Q: The target is NTF2-related export protein 2: MATSLDFKTYVDQACRAAEEFVNIYYETMDKRRRALTRLYLDKATLIWNGNAVSGLDALNNFFDTLPSSEFQVNMLDCQPVHEQATQSQTTVLVVTSGTVKFDGNKQHFFNQNFLLTAQSTPNNTVWKIASDCFRFQDWSSS

The starting binder is an antibody Fv: VH: QVQLQESGPGLVKPSQTLSLTCSFSGFSLTGVLVGVGWIRQPSGKGLEWLAHINYDDDAQYNPSLKSRLTISKDTSKNQVSLKITSVTAADTAVYFCAREQAQLEHLDSWGQGTLVTVSS VL: DIQMTQSTSSLSASVGDRVTITCRASQSIDDNLNWYQQKPGKAVKLLIYWADILESGVPSRFSGSGSGTDYTLTISSLQQEDFATYFCQQTYSQPPTFGQGTKLEIK

Modelled complex:
């Protein structure tokens, strides 16, 4: 990789791509649920409120059990993962937070973390989720 | 509003190089998950994908034509260019450029097309 | 190359009809299939991607279905503006290939 880009420019470019990916992800989650696992690597892992789901078959089954959702993302942070951690594989950490309703019911706050990696397809370079952590953030009750 | 417009020579002699330019507006090829591709359609026939260039400068070519094709972009001018060397009558077609959503792999906005005729 | 076959090259129908257009791939393409609409003198328009996902702004009378090698585009109630040529495209492998098209004509 050329090192001529300064750090600020590199982060800005990664964040623009991350914002677009996040828009695609949550639109797919809300409106096109059956297609959601197309955004994951074959061996991707999800931790959903502490429960592990691994691999595309398990992810498909899991997402099919979730009710219809309405996500609203309020904040997004992202940064490229340092190449020392990834053996120079392009990887971006993305953190989202906001609210979600399932079946139009009670609103939950959530936080979600993605590790995205660039993957070559025969026709394109696309972003895929390698790791995904999702948690409801409802701490107002005791 | 996303718009694309092809421009080309109209008429090219056999064995010469065909040069096409796609000028676009309403999007950029930097920091966005999109690319621009070229597709052609001979008169009364189907569509043939030629090449595309992505936001990350990755260029892809139809393997059957790869030795004759060069795609490039000028992000400051919002332009993508295609060159086809050693043209023959088989290269006579309407040439389209189109925006591809690279993540979804579909061509979501197309130009109107420009006719190129290869004739001696 | 993956060959995409649209077995019907021309189809006549009346406004209000339900129309089905088919597309067959020479091998399984795992729902990596797009549908496009082409009218003379107009830009080609994307209708459907990933086999059954409707593009934003496309009327709900259009729908896609199928899996593996066999895919269909359905127009539930044909409108005057729907007379056009329809192409399928696979994006499973390079080059992304198109079907030869199905021309939908007014009866």
């Amino acid at each position: 990789m050329a090192t001529s880009l300064d750090f600020k420019t590199y982060v800005d470019q990664a964040c623009r791509a991350a914002e677009e990916f996040v828009n695609i992800y949550y639109e797919t989650m809300d409106k096109r649920r059956r297609a959601l696992t197309r955004l994951y690597l074959d061996k991707a892992t999800l931790i959903w409120n502490g429960n592990a789901v691994s691999g595309l078959d398990a992810l498909n089954n899991f997402f099919d059990t979730l009710p219809s959702s309405e996500f609203q993302v309020n904040m997004l942070d992202c940064q490229p993962v340092h190449e020392q951690a990834t053996q120079s594989q392009t990887t971006v950490l993305v953190v989202t937070s906001g609210t979600v309703k399932f079946d139009g019911n009670k609103q939950h706050f959530f936080n979600q973390n993605f590790l995205l990696t660039a993957q070559s397809t025969p026709n394109n370079t696309v972003w895929k989720i390698a790791s995904d952590c999702f948690r409801f953030q409802d701490w107002s009750s005791s | 509003q996303v718009q694309l417009q092809e421009s080309g020579p109209g008429l090219v002699k056999p064995s010469q190089t065909l040069s096409l330019t796609c000028s676009f507006s309403g999007f950029s090829l930097t920091g966005v998950l999109v690319g621009v591709g070229w597709i052609r359609q001979p008169s009364g026939k189907g569509l043939e994908w030629l090449a595309h260039i992505n936001y990350d400068d990755d260029a892809q070519y139809n393997p059957s034509l790869k030795s004759r094709l060069t795609i490039s972009k000028d992000t400051s001018k919002n332009q993508v260019s295609l060159k086809i060397t050693s043209v023959t009558a088989a290269d006579t077609a309407v040439y389209f450029c189109a925006r591809e959503q690279a993540q979804l792999e579909h061509l979501d906005s197309w130009g109107q097309g420009t006719l190129v005729t290869v004739s001696s | 190359d993956i060959q995409m076959t649209q077995s019907t090259s021309s189809l006549s129908a009346s406004v209000g009809d339900r129309v089905t257009i088919t597309c067959r791939a020479s091998q399984s393409i795992d729902d990596n299939l797009n549908w496009y609409q082409q009218k003379p003198g107009k830009a080609v328009k994307l209708l459907i991607y990933w086999a059954d996902i409707l593009e934003s702004g496309v009327p709900s009378r259009f729908s896609g279905s199928g899996s593996g090698t066999d895919y269909t585009l359905t127009i539930s109630s044909l409108q005057q503006e729907d007379f056009a040529t329809y192409f399928c495209q696979q994006t499973y492998s390079q080059p992304p290939t198109f079907g030869q098209g199905t021309k939908l004509e007014i009866k």

A: Every effect described here rests on a computed assessment of a predicted structure, so neither structures nor outcomes are measured.

Q: Numbering each chain sequentially, with H: for heavy, L: for light and no prefix for the target, the first edit is H:G31K. This CDR-H1 glycine only grazes R16 and A17. Is weaker binding predicted than with the starting design?

A: No, comparable binding is predicted, so the edit is not kept. The lysine forms a salt bridge with E20, but H:Q101 loses its hydrogen bond to that glutamate, and the two changes may cancel.

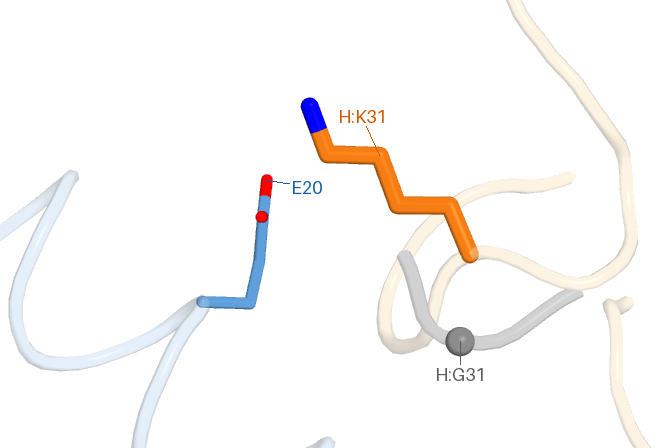
H:G31K beside E20, with the old binder laid onto the new pose, the old side chain gray, the new one orange and the target blue. Throughout, dashed lines are the polar contacts of just the one model drawn; some don't hold up in repeat predictions, and the text doesn't count them.

Q: The next mutant pairs H:T30D with H:L33H in CDR-H1. The threonine brushes R16, and the leucine rests on A17, E20 and W127. Would these edits likely compromise the binder's hold?

A: Unlikely; the predicted hold stays about the same, and the starting design stands. H:D30 hydrogen-bonds to R16 through its backbone, while H:H33 keeps E20 and W127 but leaves A17. L:D52 gains a salt bridge with R34. Gains and losses plausibly balance.

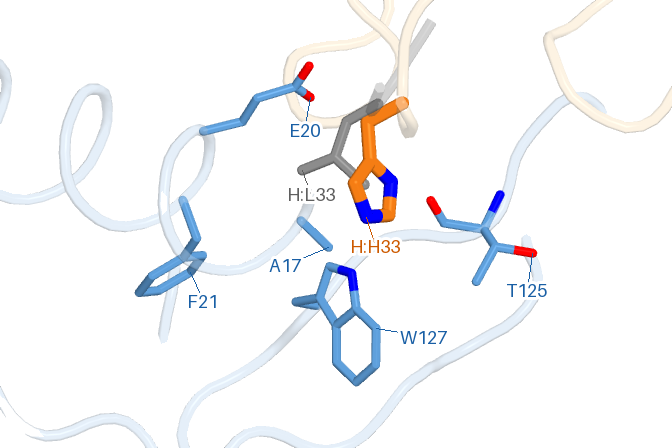
H:L33H among A17, E20, F21, T125 and W127.

Q: Consider H:V32R, H:H52T, L:Y49M and L:S93T together. Framework residue L:Y49 hydrogen-bonds to R32. The others make glancing contacts: H:V32 with E20, H:H52 with N123 and N124, and L:S93 with P122 and N123. Does binding get worse or better?

A: Far worse, by prediction, so none is kept. H:R32 hydrogen-bonds to T125, but L:M49 merely lies against R32, and the hydrogen bonds from H:E105 to N124 and H:Q101 to E20 disappear. Those polar losses may be responsible, though no single edit can be blamed.

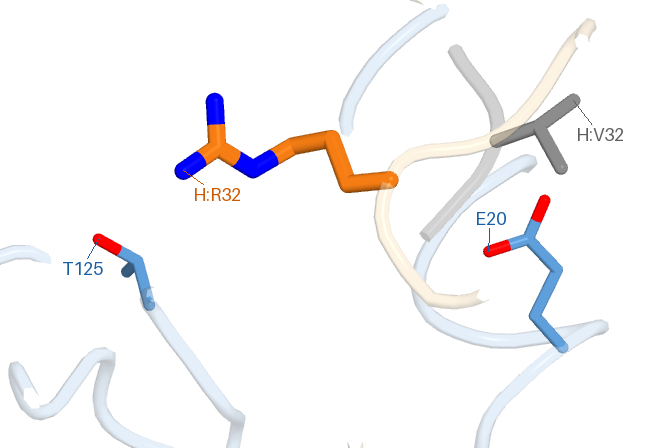
H:V32R with E20 and T125.

Q: L:W50E replaces a CDR-L2 tryptophan lying against A35 and R38. State whether it is favourable or unfavourable.

A: Strongly unfavourable in the prediction, and it is discarded. The mutant has no reliable modelled placement on the target. Glutamate might seem a good partner for R38, but it probably cannot replace a broad ring covering this helix.

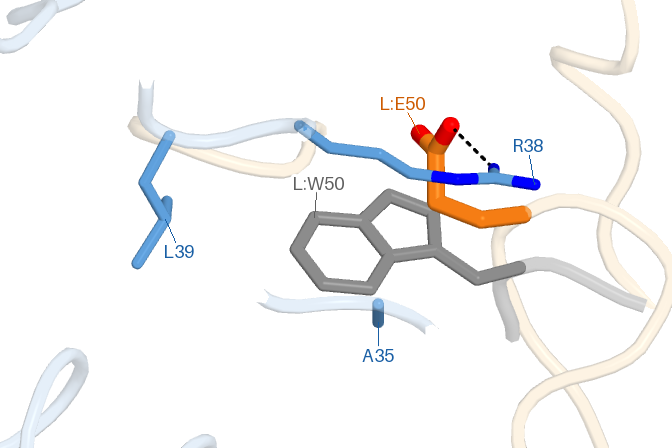
L:W50E with A35, R38 and L39.

Q: In CDR-H3, H:Q103 nestles among F21, I24, V126 and W127 and hydrogen-bonds to the W127 backbone. Is H:Q103W an upgrade over the best design so far?

A: No, it is predicted to be a large downgrade, and glutamine stays. No dependable binding arrangement emerges. Although the surroundings are hydrophobic, tryptophan is probably too bulky and cannot reproduce the amide's hydrogen bonding.

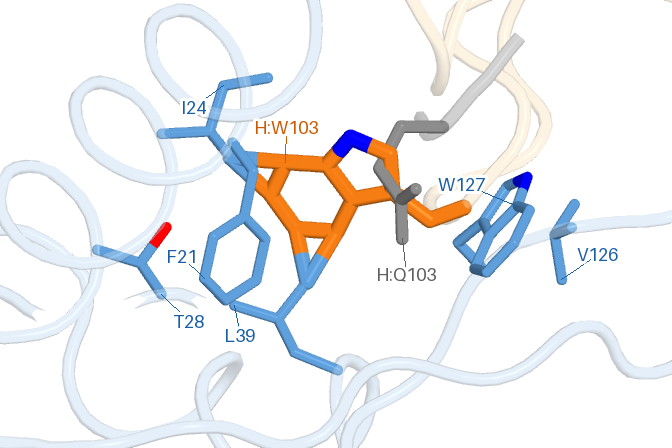
H:Q103W with F21, I24, T28, L39, V126 and W127.

Q: H:E105, in the same loop, hydrogen-bonds to T121 and N124. Would H:E105Y be expected to bind less well?

A: Yes, much weaker binding is predicted, so it is dropped. The modelled complex is too uncertain to assign new contacts. A compact carboxylate can accept hydrogen bonds from both partners, which a large phenol ring presumably cannot manage here.

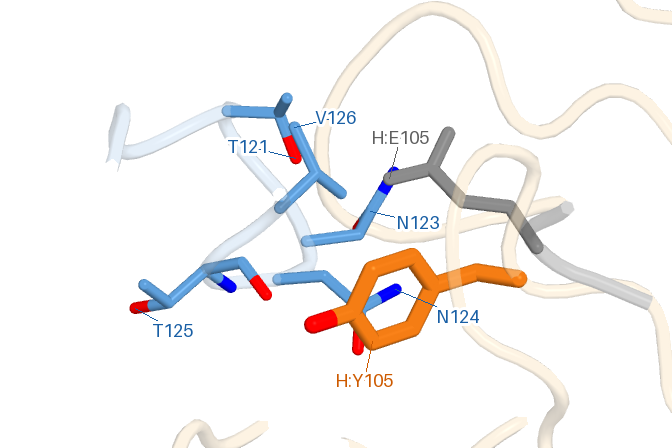
H:E105Y laid onto the earlier design's pose, near T121, N123, N124, T125 and V126.

Q: L:Q94 in CDR-L3 only skims P122 and N123. Would L:Q94S likely compromise the hold?

A: Unlikely; the hold is predicted to tighten, making this the best design so far. Serine settles against P122, perhaps because a shorter side chain lets the loops approach. CDR-H1 also shifts: H:T30 and H:V32 gain backbone hydrogen bonds to R16 and E20 respectively, while H:L33 leaves W127 and H:Q101 loses its bond to E20.

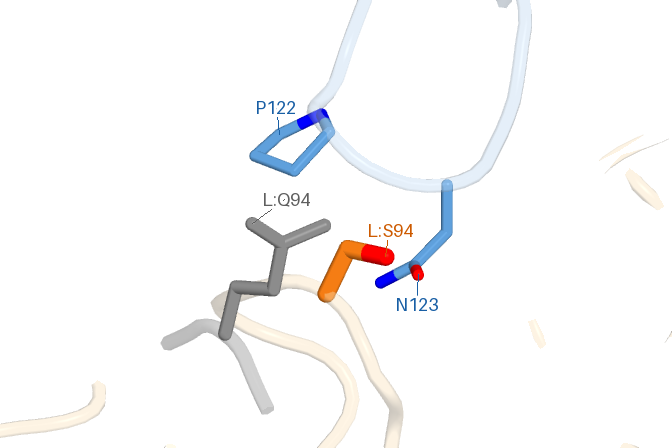
L:Q94S beside P122 and N123.

Q: L:I29 in CDR-L1 has no lasting contact with the target. Does binding get worse or better with L:I29T?

A: Most likely neither, according to the prediction, and the edit is left out. Threonine does not engage the target either, which probably explains the indifference.

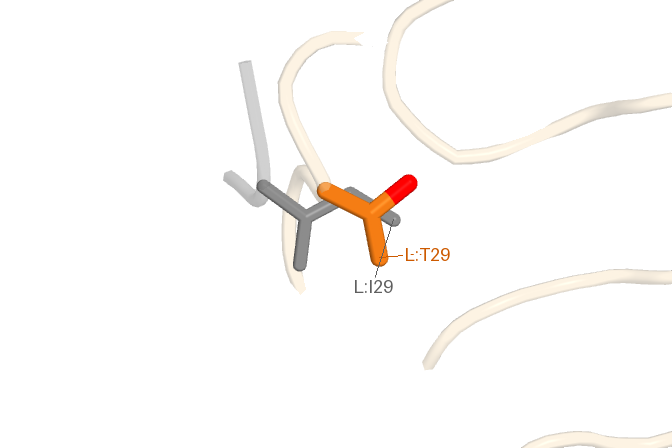
L:I29T, with no target residue close enough to be drawn.

Q: L:I53 in CDR-L2 now sits against R32, R34 and A35. State whether L:I53Y is favourable or unfavourable.

A: Unfavourable, as modelled, so isoleucine stays. Tyrosine keeps those contacts and adds hydrogen bonds to the R34 and A35 backbones. The heavy chain gains some contacts but loses the backbone bonds from H:V32 and H:L33 to E20. These mixed changes do not clearly explain the decline.

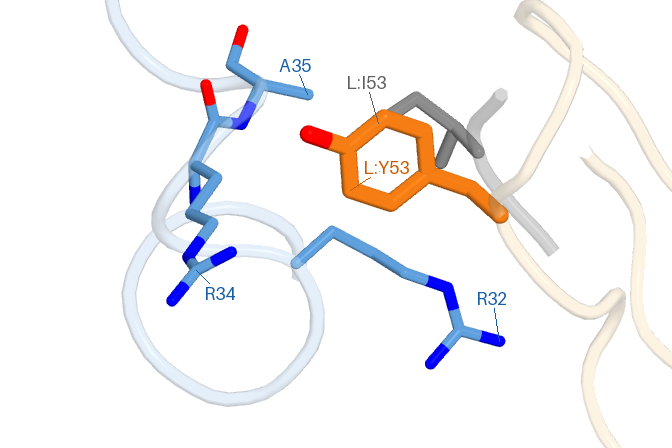
L:I53Y with R32, R34 and A35.

Q: Another mutant combines H:V34K, H:Y55Q, L:W50D and L:P96Q. H:Y55 rests on Q13 and L:W50 on A35 and R38, while H:V34 grazes E20 and L:P96 grazes N123. Is it an upgrade?

A: No, it is a predicted downgrade and is set aside. H:K34 forms a salt bridge with E20, and L:D50 another with R38. However, H:Q55 loses contact, L:Q96 remains peripheral, and the bridge from L:D52 to R34 breaks. The new charge pairs may not repay the lost aromatic packing, though the edits cannot be separated.

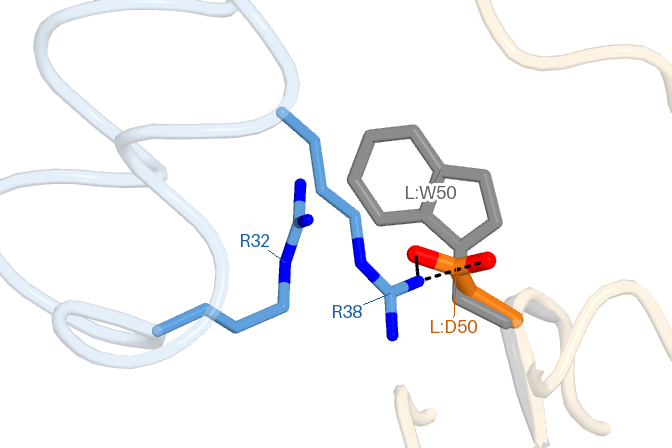
L:W50D near R32 and R38, with the old binder laid onto the new pose.

Q: Now take H:G31K, H:L33F, H:Q60L and L:D31G. H:L33 contacts E20 and F21, with a backbone bond to E20, and H:Q60 in CDR-H2 touches N123 and hydrogen-bonds to its backbone. H:G31 scarcely reaches E20, and L:D31 scarcely reaches R38. Is weaker binding predicted?

A: No; better binding is predicted, and all four edits carry forward. H:F33 spreads across E20, F21, I24 and W127, and H:K31 forms a salt bridge with E20. H:L60 rests on N123, and the L:G31 backbone hydrogen-bonds to R38. Fuller coverage of the hydrophobic patch is a plausible reason, but the credit is unresolved. H:G31K alone looks neutral in the starting design.

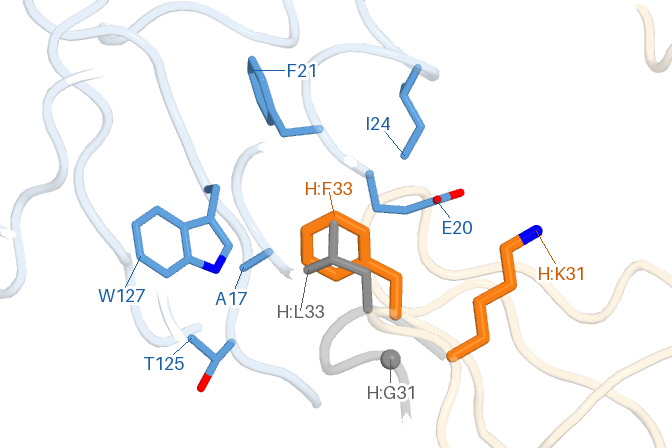
H:L33F and H:G31K with A17, E20, F21, I24, T125 and W127.

Q: L:N32 in CDR-L1 lightly touches R38, and L:Y49 now only brushes R32. Would L:N32Q with L:Y49L likely compromise the hold?

A: Yes, a weaker hold is expected, so neither is kept. L:Q32 makes no stable contact, and L:L49 stays marginal. Their neighbours lose contacts: L:G31 with R38, L:W50 with A35 and L:I53 with R32. The original residues may help position those neighbours.

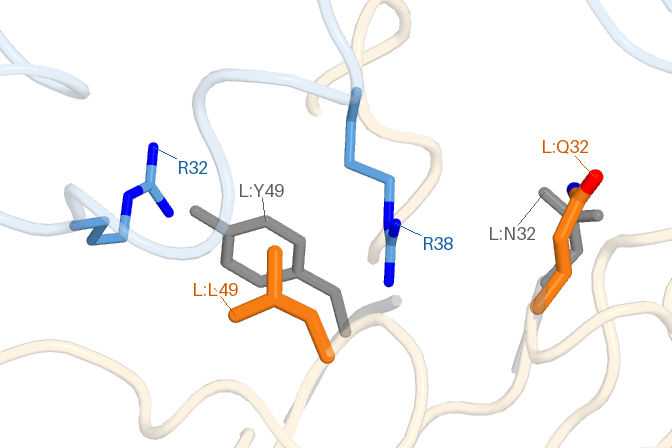
L:Y49L and L:N32Q with R32 and R38.

Q: H:F33 covers E20, F21, I24 and W127, while L:S56 in CDR-L2 just reaches R32. Does binding get worse or better with H:F33H plus L:S56R?

A: Worse, the prediction suggests, and both are dropped. Histidine touches only A17 and E20, and H:K31 loses its salt bridge. L:R56 pairs with E27 but approaches the target's positively charged K31. Lost hydrophobic contact or repulsion could be responsible. Histidine seems tolerated in place of leucine in the earlier mutant, so it may simply forfeit what phenylalanine adds.

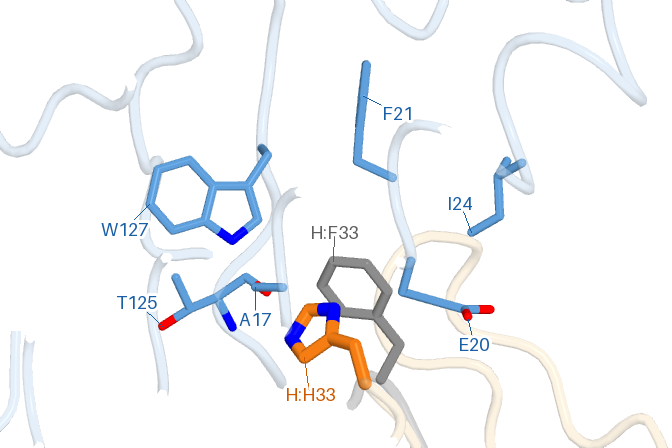
H:F33H among A17, E20, F21, I24, T125 and W127.

Q: H:E105 still hydrogen-bonds to T121 and N124, and also lies against N124 and V126. State whether H:E105L is favourable or unfavourable.

A: It is predicted to be strongly unfavourable, so glutamate stays. Leucine hardly reaches N124, and H:A102 loses its contact there too. Together with H:E105Y, this suggests that the site depends on the carboxylate's hydrogen bonds.

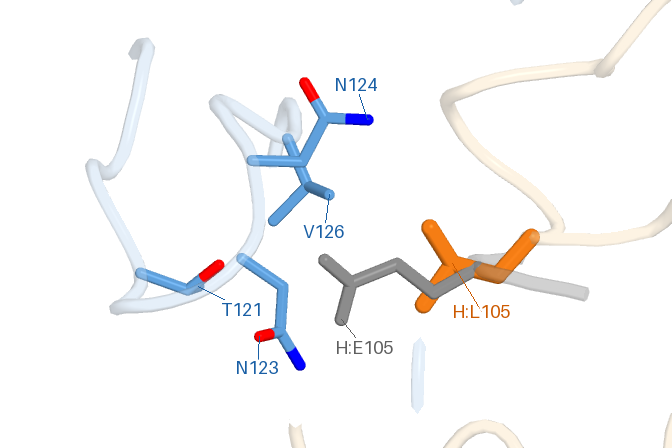
H:E105L with T121, N123, N124 and V126.

Q: H:G35 in CDR-H1 has no persistent target contact, and H:Q101 in CDR-H3 only skims I24. Is H:G35L with H:Q101H an upgrade over the best design so far?

A: Yes, it is a predicted upgrade, and both are kept. Histidine lies against I24, leucine just reaches N124, and H:Q103 extends to L39. H:V32 regains its backbone bond to E20, although H:K31 loses its salt bridge and H:N54 its bond to N124. Snugger packing around CDR-H3 may explain the gain, and either edit could contribute.

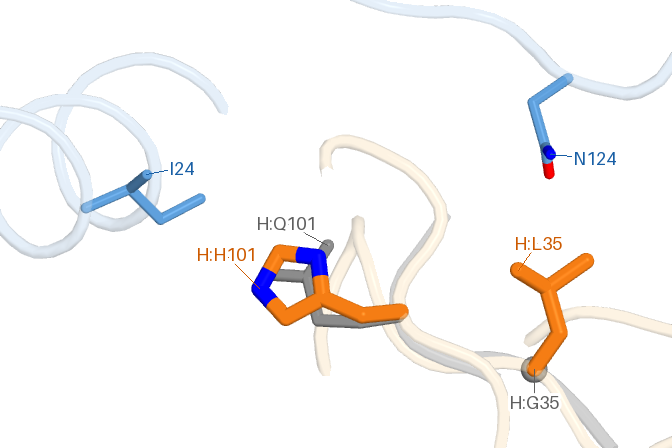
H:Q101H and H:G35L with I24 and N124.

Q: Which design is best overall?

A: The one carrying H:G31K, H:L33F, H:G35L, H:Q60L, H:Q101H, L:D31G and L:Q94S. It has a confidently modelled interface and is predicted to bind far better than the start. Its sequence is: VH: QVQLQESGPGLVKPSQTLSLTCSFSGFSLTKVFVLVGWIRQPSGKGLEWLAHINYDDDALYNPSLKSRLTISKDTSKNQVSLKITSVTAADTAVYFCAREHAQLEHLDSWGQGTLVTVSS VL: DIQMTQSTSSLSASVGDRVTITCRASQSIDGNLNWYQQKPGKAVKLLIYWADILESGVPSRFSGSGSGTDYTLTISSLQQEDFATYFCQQTYSSPPTFGQGTKLEIK

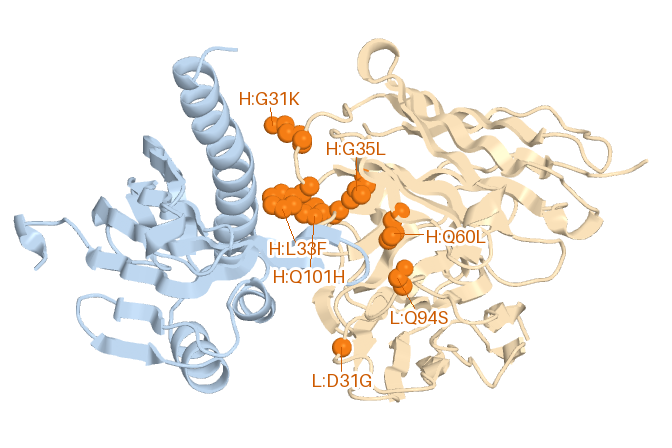
The whole final complex, with the target pale blue, the binder pale orange and side chains that differ from the start as orange spheres.

Q: What does this target want from a binder?

A: The predictions favour three anchors. Glutamine at H:103 fits among F21, I24, L39, V126 and W127 while bonding to the W127 backbone. Glutamate at H:105 hydrogen-bonds to T121 and N124, and tryptophan at L:50 covers A35 and R38.

Around these, they favour a small serine at L:94 against P122, and isoleucine over tyrosine at L:53. Phenylalanine at H:33 and histidine at H:101 appear to suit the patch around I24, and keeping L:N32 and L:Y49 looks prudent, though that evidence comes from combined edits.

They disfavour a bulky ring at H:103, aromatic or aliphatic replacements at H:105, and acidic residues at L:50. An extra salt bridge or hydrogen bond does not reliably improve predicted binding, especially when existing packing is lost.